# Fitting an antibody Fv to YedF

A phenylalanine on a β-strand offers its ring to the binder at this site, with a lysine-bearing helix and loop nearby. It belongs to YedF, a sulfurtransferase-like selenium metabolism protein from Clostridia. All structures and binding effects here are model predictions, and experiments might show something different.

Target sequence: MVWSDSDSKLFVDMRGCWDIQKIFSVLKDVEEERISHAVAVLDSEGKAGAVADMAKERNLKVKVQKNHPDFYVHIDKIEEEEDLTRLSPELGSEFQQVFVVSSAFLGRGDDELGRLLMEDFLRELSHSEVVPQSVVFINSGVKLLCEESNVLQELMYLEKRKVGVFACEKSLDKYGLRQKLCVGTPIKIYNLVNYLASANKVVTLC

Starting Fv: VH: DVQLQESGPGLVKPSQSLSLTCSVTGYSVTGFSYWNWIRQFPGNKLEWMGYISYDGDTDYNPSLKNRVSITRDTSKNQFFLKLNSVTAEDTARYYCTRGLNYFDYWGQGTLVTVSA VL: DIVMTQSQKFMSTSVGDRVSITCKASQNINQNLAWYQQKPGQSPKLLIYSASLQYTGVPDRFTGSGSGTDFTLTINNMKSEDLADYFCQQGQSDVLTFGAGTKLELK

Folding the sequences together gives this model.
Amino acid sequence: MVWSDSDSKLFVDMRGCWDIQKIFSVLKDVEEERISHAVAVLDSEGKAGAVADMAKERNLKVKVQKNHPDFYVHIDKIEEEEDLTRLSPELGSEFQQVFVVSSAFLGRGDDELGRLLMEDFLRELSHSEVVPQSVVFINSGVKLLCEESNVLQELMYLEKRKVGVFACEKSLDKYGLRQKLCVGTPIKIYNLVNYLASANKVVTLC
Amino acid sequence: DVQLQESGPGLVKPSQSLSLTCSVTGYSVTGFSYWNWIRQFPGNKLEWMGYISYDGDTDYNPSLKNRVSITRDTSKNQFFLKLNSVTAEDTARYYCTRGLNYFDYWGQGTLVTVSA
Amino acid sequence: DIVMTQSQKFMSTSVGDRVSITCKASQNINQNLAWYQQKPGQSPKLLIYSASLQYTGVPDRFTGSGSGTDFTLTINNMKSEDLADYFCQQGQSDVLTFGAGTKLELK
Repeated sequence: MVWSDSDSKLFVDMRGCWDIQKIFSVLKDVEEERISHAVAVLDSEGKAGAVADMAKERNLKVKVQKNHPDFYVHIDKIEEEEDLTRLSPELGSEFQQVFVVSSAFLGRGDDELGRLLMEDFLRELSHSEVVPQSVVFINSGVKLLCEESNVLQELMYLEKRKVGVFACEKSLDKYGLRQKLCVGTPIKIYNLVNYLASANKVVTLC
Repeated sequence: DVQLQESGPGLVKPSQSLSLTCSVTGYSVTGFSYWNWIRQFPGNKLEWMGYISYDGDTDYNPSLKNRVSITRDTSKNQFFLKLNSVTAEDTARYYCTRGLNYFDYWGQGTLVTVSA
Repeated sequence: DIVMTQSQKFMSTSVGDRVSITCKASQNINQNLAWYQQKPGQSPKLLIYSASLQYTGVPDRFTGSGSGTDFTLTINNMKSEDLADYFCQQGQSDVLTFGAGTKLELK
């Protein structure tokens, strides 16, 4: 299930690409309240500092979050979003949330759309300010961790962000994908059951 | 099945450079993974030295103070460790490994002694 | 750097025993902890990742527990082939660090 409560949030990935015109455009959009919050991802502390300085010059609120190897520069003008975050204590750092990806598709219906939706979900998750402690892939979902998957870089980035990425061992074996696993670590059924049962919150993506 | 094998000189003189090769079979070094060097000192202490990633990015333990570089040769499916200006304190067993936050494959390790 | 402390350097045990090896992190590492077994003359072998998940091929008698700063590796029904050094390792920071190890010995 994909949840979004704002069209005005913008995420801009600048790793390996320094596009100053895009940065100015994003800052202008936040300043003029066309978007309420922007996050820029940079691959160096110096670039992150430069973006932060540009935002400060425009009297925007800025926070630089170091999430190795990357830097997240959060830019906004509206403090109401911060207040809403404070009213949701279950999103605290001690909260163990596990996502279960139960198939290669998000939702039942059109398979092409379902595949695209799952890919988009994982891409957005990889950039999300709030991430689960881990993502567990079962059944056909394990294909997303294997050769030919379109989301391998996003899943590697989740691991860089210290999100656990685990593939059901039985599912890998059934599909003959054990030797084709690119991202994540195999997880035994016994461990999977205990892991999910001990989590504070489990979200299953069907 | 992924296998890693270290090779290189077992004896290096102080102030010279230590160079090691890790040969990888069963998986491409350009596959989505991280390729590390980890050393084990006399007395069993383990130290992560750094990695080279699937796309060629590197990250090094700051304790090595720019003495370390990790490179790769994708055509040979190998990656390399170079450690400059070695001293006797660099005497250790050197392992190549695969992983980012934990290491699921290890080579057998090669002993490197730094001695005049 | 995050310091990983294994307070017992040696532990004496007998075949069939339940053995618990502890590891303490100098700061919160959530569940980003791994355990390794190293037998004499061999490289380390991954046993447990993410604090409690058994790696493939690891016998069920090896279990891991804990979160935050305090972690335990438990060997149920100790066997002679389990005599080895055991290391914890944190993966929470960008500089990965290991405990000094705990050696299991026969009484």

Numbering runs sequentially along each chain. Binder residues are marked VH or VL, and unmarked residues belong to the target.

In the starting model, CDR-H1 and CDR-H2 lay against the helix carrying Leu152, Gln153 and Met156, while CDR-H3 reached Glu159, Lys160 and Lys162. CDR-L2 and the adjoining framework covered Phe166 and the stretch from Thr185 to Tyr195. Each mutant was compared with the baseline, meaning the best design up to that point.

## 1. VH F32V + S33N

The predicted effect of VH F32V + S33N was positive. In CDR-H1, VH Phe32 had rested against Leu152, Gln153 and Met156; the smaller valine kept Leu152 and Met156 and reached Val183. VH Ser33 had only grazed Met156, whereas asparagine hydrogen-bonded to the backbone of Cys182, as did nearby VH Tyr27. The loop seems to have settled closer to the target, though neither swap can be credited alone. Both entered the baseline.

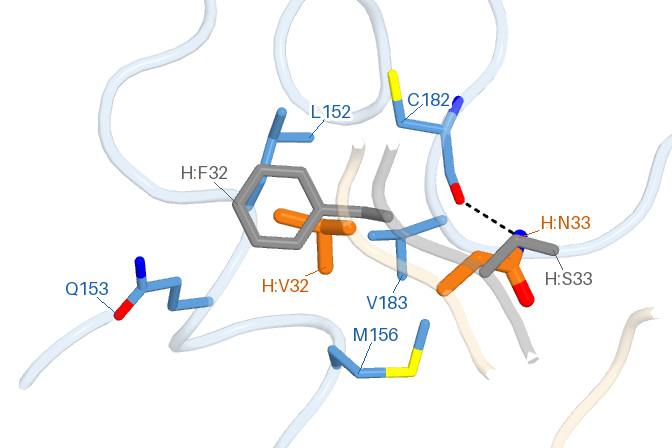
VH F32V + S33N beside Leu152, Gln153, Met156, Cys182 and Val183, with old side chains in gray, new ones in orange and target residues in blue. Each close-up shows one of several predicted models, with close polar atoms joined by dashes; the text goes by what most predictions agree on, which may be fewer bonds.

## 2. VL N32H

VL N32H was predicted to stabilize the complex. The CDR-L1 asparagine had hardly reached Lys162, but histidine lay against that lysine and hydrogen-bonded to its backbone. Neighboring VL Gln31 also gained contact with Gln133. An imidazole offers both a flat face and polar nitrogens, which probably suited the lysine's long aliphatic stem and exposed backbone. The swap was carried forward.

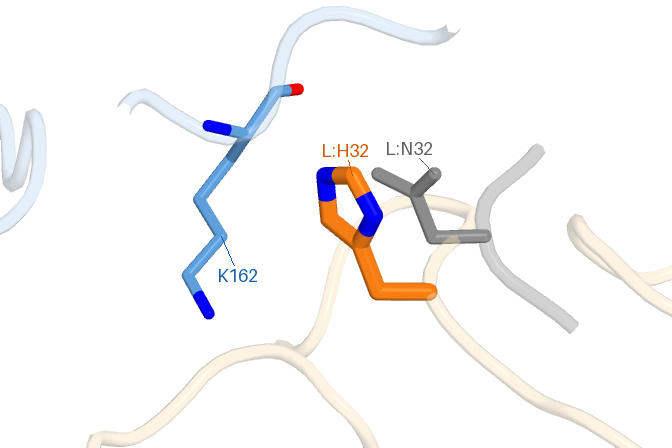
VL N32H beside Lys162.

## 3. VL L53V

VL L53V gave a large predicted loss. Leucine at this CDR-L2 position had touched Phe166, Ile187 and Asn191. Valine, one carbon shorter, no longer reached Phe166, and VL Gln54 lost its packing against Lys188. Hydrophobic character alone was apparently insufficient without the length to span the patch. Leucine stayed.

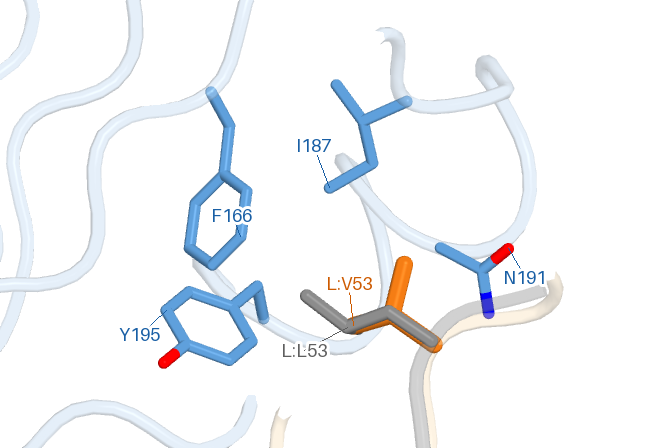
VL L53V with Phe166, Ile187, Asn191 and Tyr195.

## 4. VH Y54M

With VH Y54M, the Fv was predicted to bind much more weakly. The CDR-H2 tyrosine had leaned on Gln153, while methionine met Met156 instead. A flexible chain may be a poor substitute for a broad, rigid ring against this helix, although the exchange of contacts hardly explains so large a loss. The baseline was unchanged.

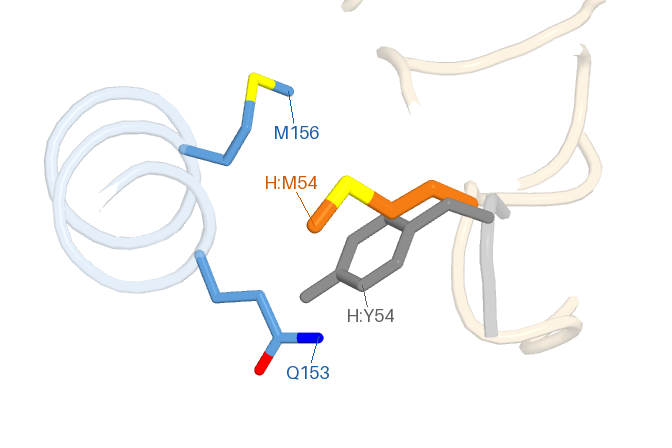
VH Y54M near Gln153 and Met156.

## 5. VL Y49W

VL Y49W was predicted to destabilize the complex severely. This framework tyrosine had contacted Phe166 and Thr185 while hydrogen-bonding to the backbone of Pro186. Tryptophan touched Thr185 and Pro186 but gave up Phe166 and the hydrogen bond. VH Tyr27 and VH Asn33 also lost their bonds to Cys182, suggesting that the bulkier ring disturbed the fit across both chains. Tyrosine was retained.

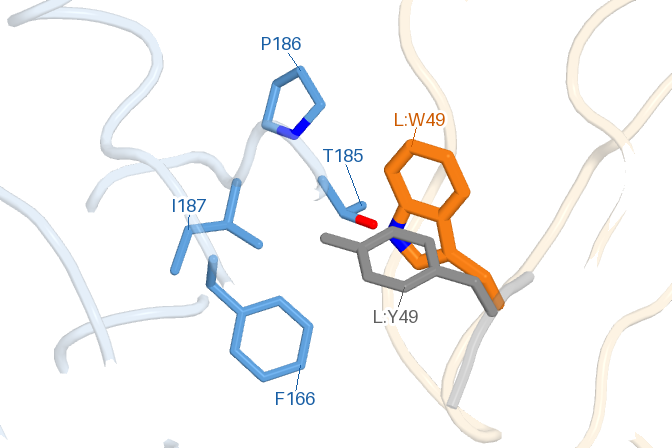
VL Y49W with Phe166, Thr185, Pro186 and Ile187.

## 6. VL S50K + Y55F

VL S50K + Y55F made a far poorer predicted binder. In CDR-L2, lysine lay against Phe166, which VL Ser50 had only brushed, and phenylalanine preserved VL Tyr55's contact with Thr185. Elsewhere, hydrogen bonds from VH Tyr51 to Lys160 and VL Gln31 to Gln133 disappeared. Positive charge near Lys162 may have been unfavorable, but the missing hydroxyl could also matter. Neither swap was kept.

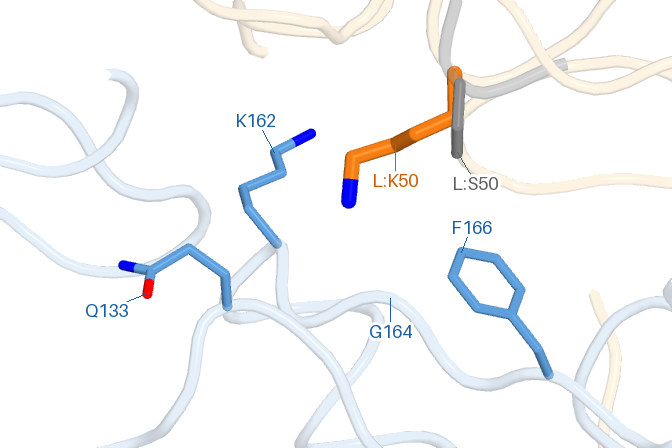
VL S50K with Gln133, Lys162, Gly164 and Phe166.

## 7. VH Y54G + L100Q

The predicted effect of VH Y54G + L100Q was strongly negative. Glycine removed the ring that had met Gln153. In CDR-H3, glutamine preserved VH Leu100's contacts with Glu159 and Lys160 and added a hydrogen bond to the Lys160 backbone. Losing the tyrosine may have outweighed that bond, though glutamine's own effect was not isolated. The baseline stood.

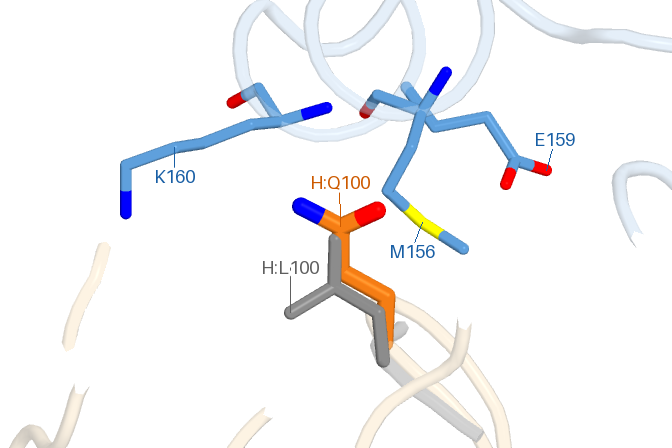
VH L100Q beside Met156, Glu159 and Lys160.

## 8. VL S50Y

VL S50Y brought a predicted loss. Where serine had scarcely met Phe166, tyrosine contacted Phe166 and Tyr195 and hydrogen-bonded to the backbone of Gln133. VL Gln31, however, lost its contact with Gln133. The added contacts do not explain the outcome; perhaps this position has little room for a larger side chain. Serine remained.

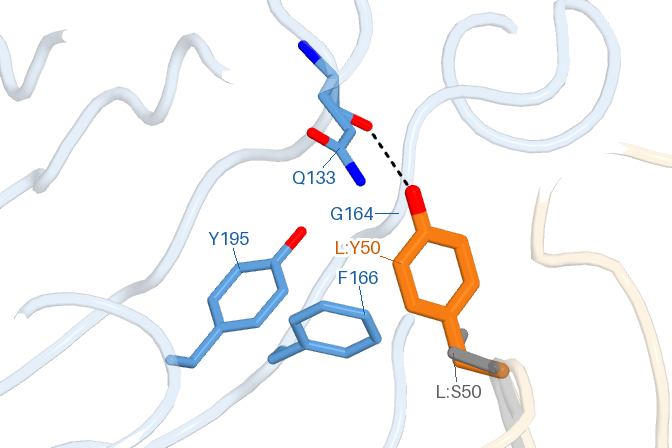
VL S50Y among Gln133, Gly164, Phe166 and Tyr195.

## 9. VH Y54S + VL S50N

VH Y54S + VL S50N was predicted to bind more weakly. Serine at VH 54 lost the Gln153 contact and found no steady replacement, while asparagine at VL 50 made fuller contact with Phe166. The missing ring is a plausible cause, but the two effects cannot be separated. Neither swap was adopted.

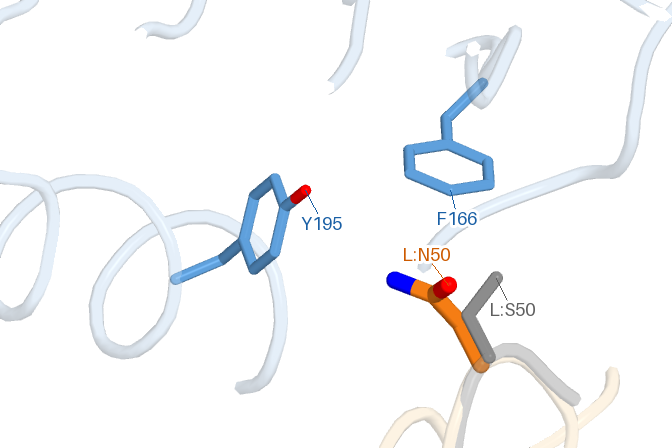
VL S50N near Phe166 and Tyr195.

## 10. VH Y54R

A large predicted loss followed VH Y54R. Arginine only skimmed Gln153, where tyrosine had sat firmly, and VH Val32 lost a contact that it made with Gln153 in the baseline model. Like methionine, arginine has length but apparently could not reproduce the ring's fit. Tyrosine stayed in place.

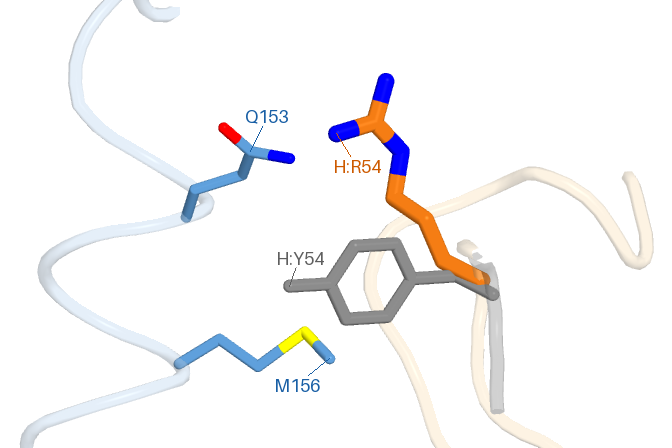
VH Y54R with Gln153 and Met156.

## 11. VH Y54N + R98A

VH Y54N + R98A was predicted to destabilize the complex greatly. Asparagine touched Met156 rather than Gln153, and CDR-H1 lost its hydrogen bonds to Cys182. Neither arginine nor alanine at VH 98 had steady contact with the target. Sitting at the base of CDR-H3, the arginine may support loop shape, so either swap could have contributed. Both were dropped.

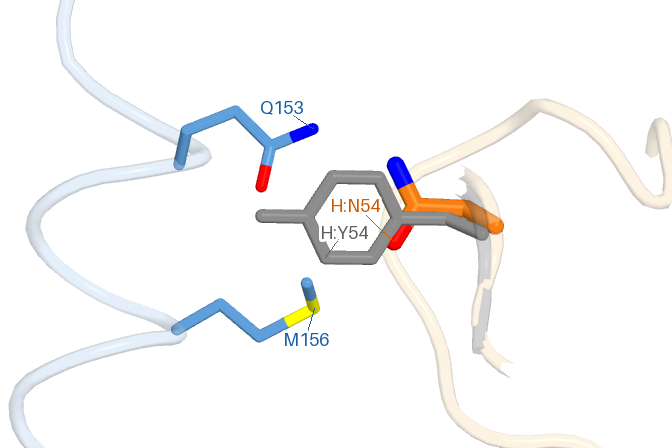
VH Y54N near Gln153 and Met156, with the old binder overlaid on the new pose.

## 12. VL L53F + Q54D

VL L53F + Q54D was predicted to bind more tightly. Phenylalanine kept leucine's contacts with Phe166, Ile187 and Asn191 and extended to Tyr195. Next door, glutamine's hydrogen bond to Lys188 became a salt bridge from aspartate, which also hydrogen-bonded to Tyr190 and Asn191. A ring on an aromatic patch and a carboxylate beside a lysine are both plausible sources of the gain, and their shares are unknown. The pair joined the baseline.

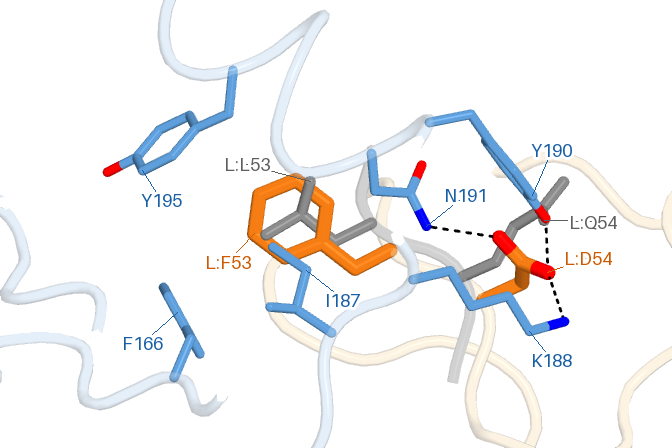
VL L53F + Q54D with Phe166, Ile187, Lys188, Tyr190, Asn191 and Tyr195.

## 13. VH Y51G + L100K

VH Y51G + L100K had a strongly negative predicted effect. VH Tyr51 in CDR-H2 had been only lightly in touch with Lys160, and glycine made no steady contact. Lysine at VH 100 kept leucine's contact with Lys160 but lost Glu159, forming no salt bridge to it. Repulsion from Lys160 or a cavity left by the tyrosine could be responsible. The baseline did not change.

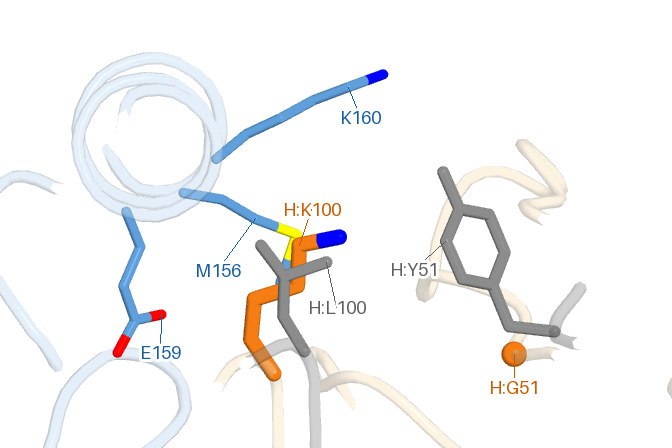
VH Y51G + L100K with Met156, Glu159 and Lys160.

## 14. VH L100H + Y102F

VH L100H + Y102F was a much poorer predicted binder. Histidine touched Lys160 but not Glu159, and VH Asn101 lost its bond to the Glu159 backbone. Phenylalanine still rested on Thr185 but lacked the hydroxyl for VH Tyr102's hydrogen bond. Weaker CDR-H3 anchoring probably outweighed a new salt bridge between VH Asp57 and Lys160. The pair was set aside.

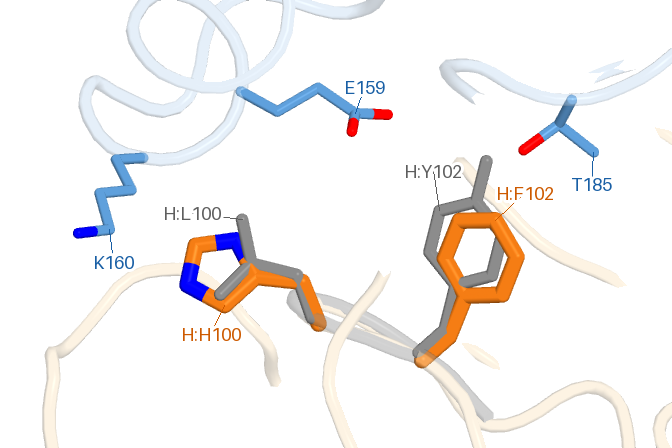
VH L100H + Y102F near Glu159, Lys160 and Thr185, with the old binder superposed on the new pose.

## 15. VL D54P

VL D54P was predicted to destabilize the complex. Proline touched Asn191 but could not replace aspartate's salt bridge to Lys188 or its hydrogen bonds to Tyr190 and Asn191. Bonds from VL Thr56 to Arg178 and from the VL Val58 backbone to Lys188 vanished too. This suggests that the position needs a polar partner, although proline may also have altered the loop. Aspartate was kept.

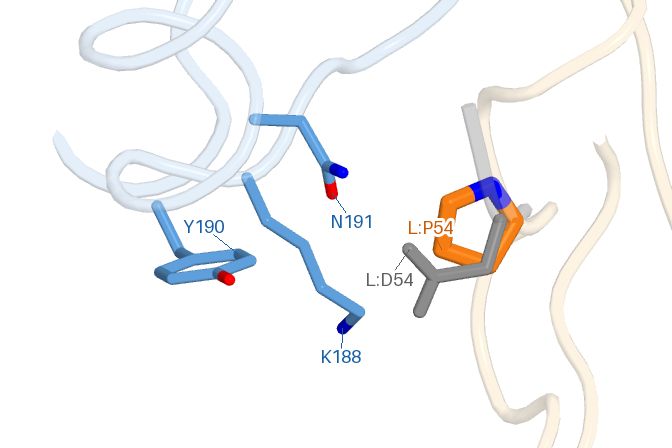
VL D54P beside Lys188, Tyr190 and Asn191.

## 16. VL Y49I + G91V

The predicted loss from VL Y49I + G91V was large. Isoleucine kept tyrosine's contacts with Phe166 and Thr185 but could not hydrogen-bond to Pro186, and VH Tyr102 came away from Thr185. In CDR-L3, valine preserved glycine's backbone bond to Lys162. The Pro186 bond was also lost with tryptophan, which points toward VL 49, though the valine cannot be cleared. Neither swap was retained.

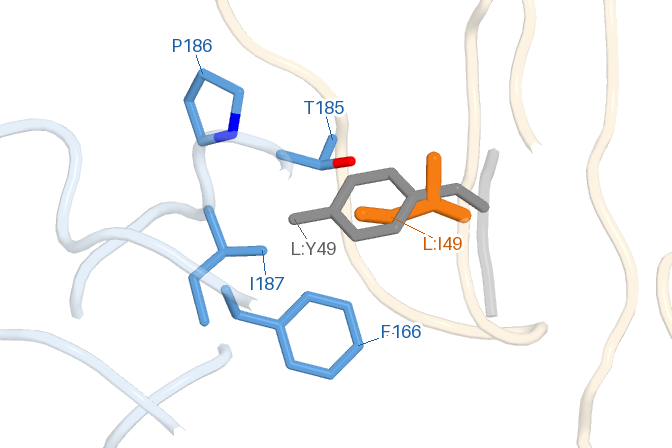
VL Y49I with Phe166, Thr185, Pro186 and Ile187.

## 17. VH N101V

VH N101V was predicted to bind far more weakly. The CDR-H3 asparagine had hydrogen-bonded to the Glu159 backbone and to Lys162, which a valine side chain cannot do. The Fv adopted a different pose, with valine against Gln153, Met156 and Tyr157 and its backbone bonded to Gln153. The asparagine's amide therefore seems to have helped fix the binding orientation. The baseline held.

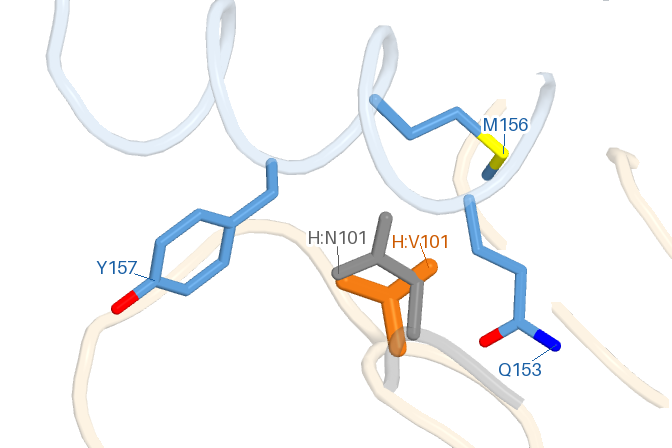
VH N101V with Gln153, Met156 and Tyr157, the old binder laid over the new pose.

## The resulting design

Mutant 12 was the best overall, combining VH F32V + S33N with VL N32H + L53F + Q54D. It was a far better predicted binder than the starting Fv, and its interface was modelled with confidence.

Final Fv: VH: DVQLQESGPGLVKPSQSLSLTCSVTGYSVTGVNYWNWIRQFPGNKLEWMGYISYDGDTDYNPSLKNRVSITRDTSKNQFFLKLNSVTAEDTARYYCTRGLNYFDYWGQGTLVTVSA VL: DIVMTQSQKFMSTSVGDRVSITCKASQNINQHLAWYQQKPGQSPKLLIYSASFDYTGVPDRFTGSGSGTDFTLTINNMKSEDLADYFCQQGQSDVLTFGAGTKLELK

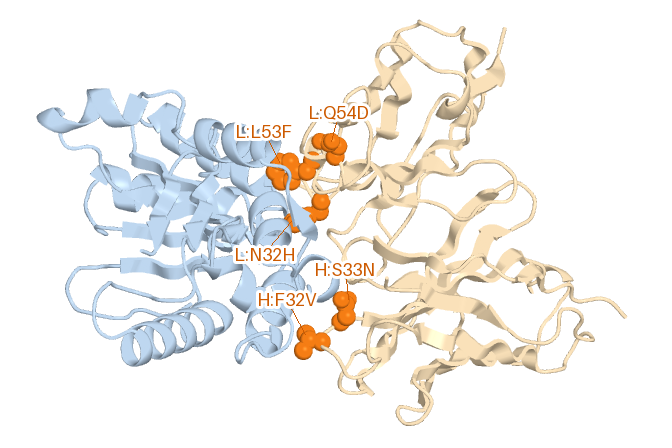
The whole final complex, with the target in pale blue, the binder in pale orange and side chains that differ from the start as orange spheres.

## What this target wants from a binder

Around Phe166, the predictions favor aromatic side chains in particular places: tyrosine at VL 49, bonding to the Pro186 backbone, and a large hydrophobic residue at VL 53, phenylalanine in the best design. Beside them, they favor aspartate at VL 54, facing Lys188, Tyr190 and Asn191, and a small serine at VL 50.

Near Lys162, they favor histidine at VL 32 and an asparagine amide at VH 101. Along the helix, the preferred residues were tyrosine at VH 54 and, as a pair, valine and asparagine at VH 32 and 33, which also reached Val183 and Cys182. VH Leu100 and VH Tyr102 look worth keeping, although they were only changed alongside other swaps.

The predictions argue against shortening VL 53, enlarging VL 50, replacing the tyrosines at VL 49 and VH 54, or putting nonpolar residues at VL 54 and VH 101. More tentatively, they disfavor adding lysines near the target's own. Extra contacts did not guarantee a predicted gain, so each new contact should be weighed against what the surrounding residues give up.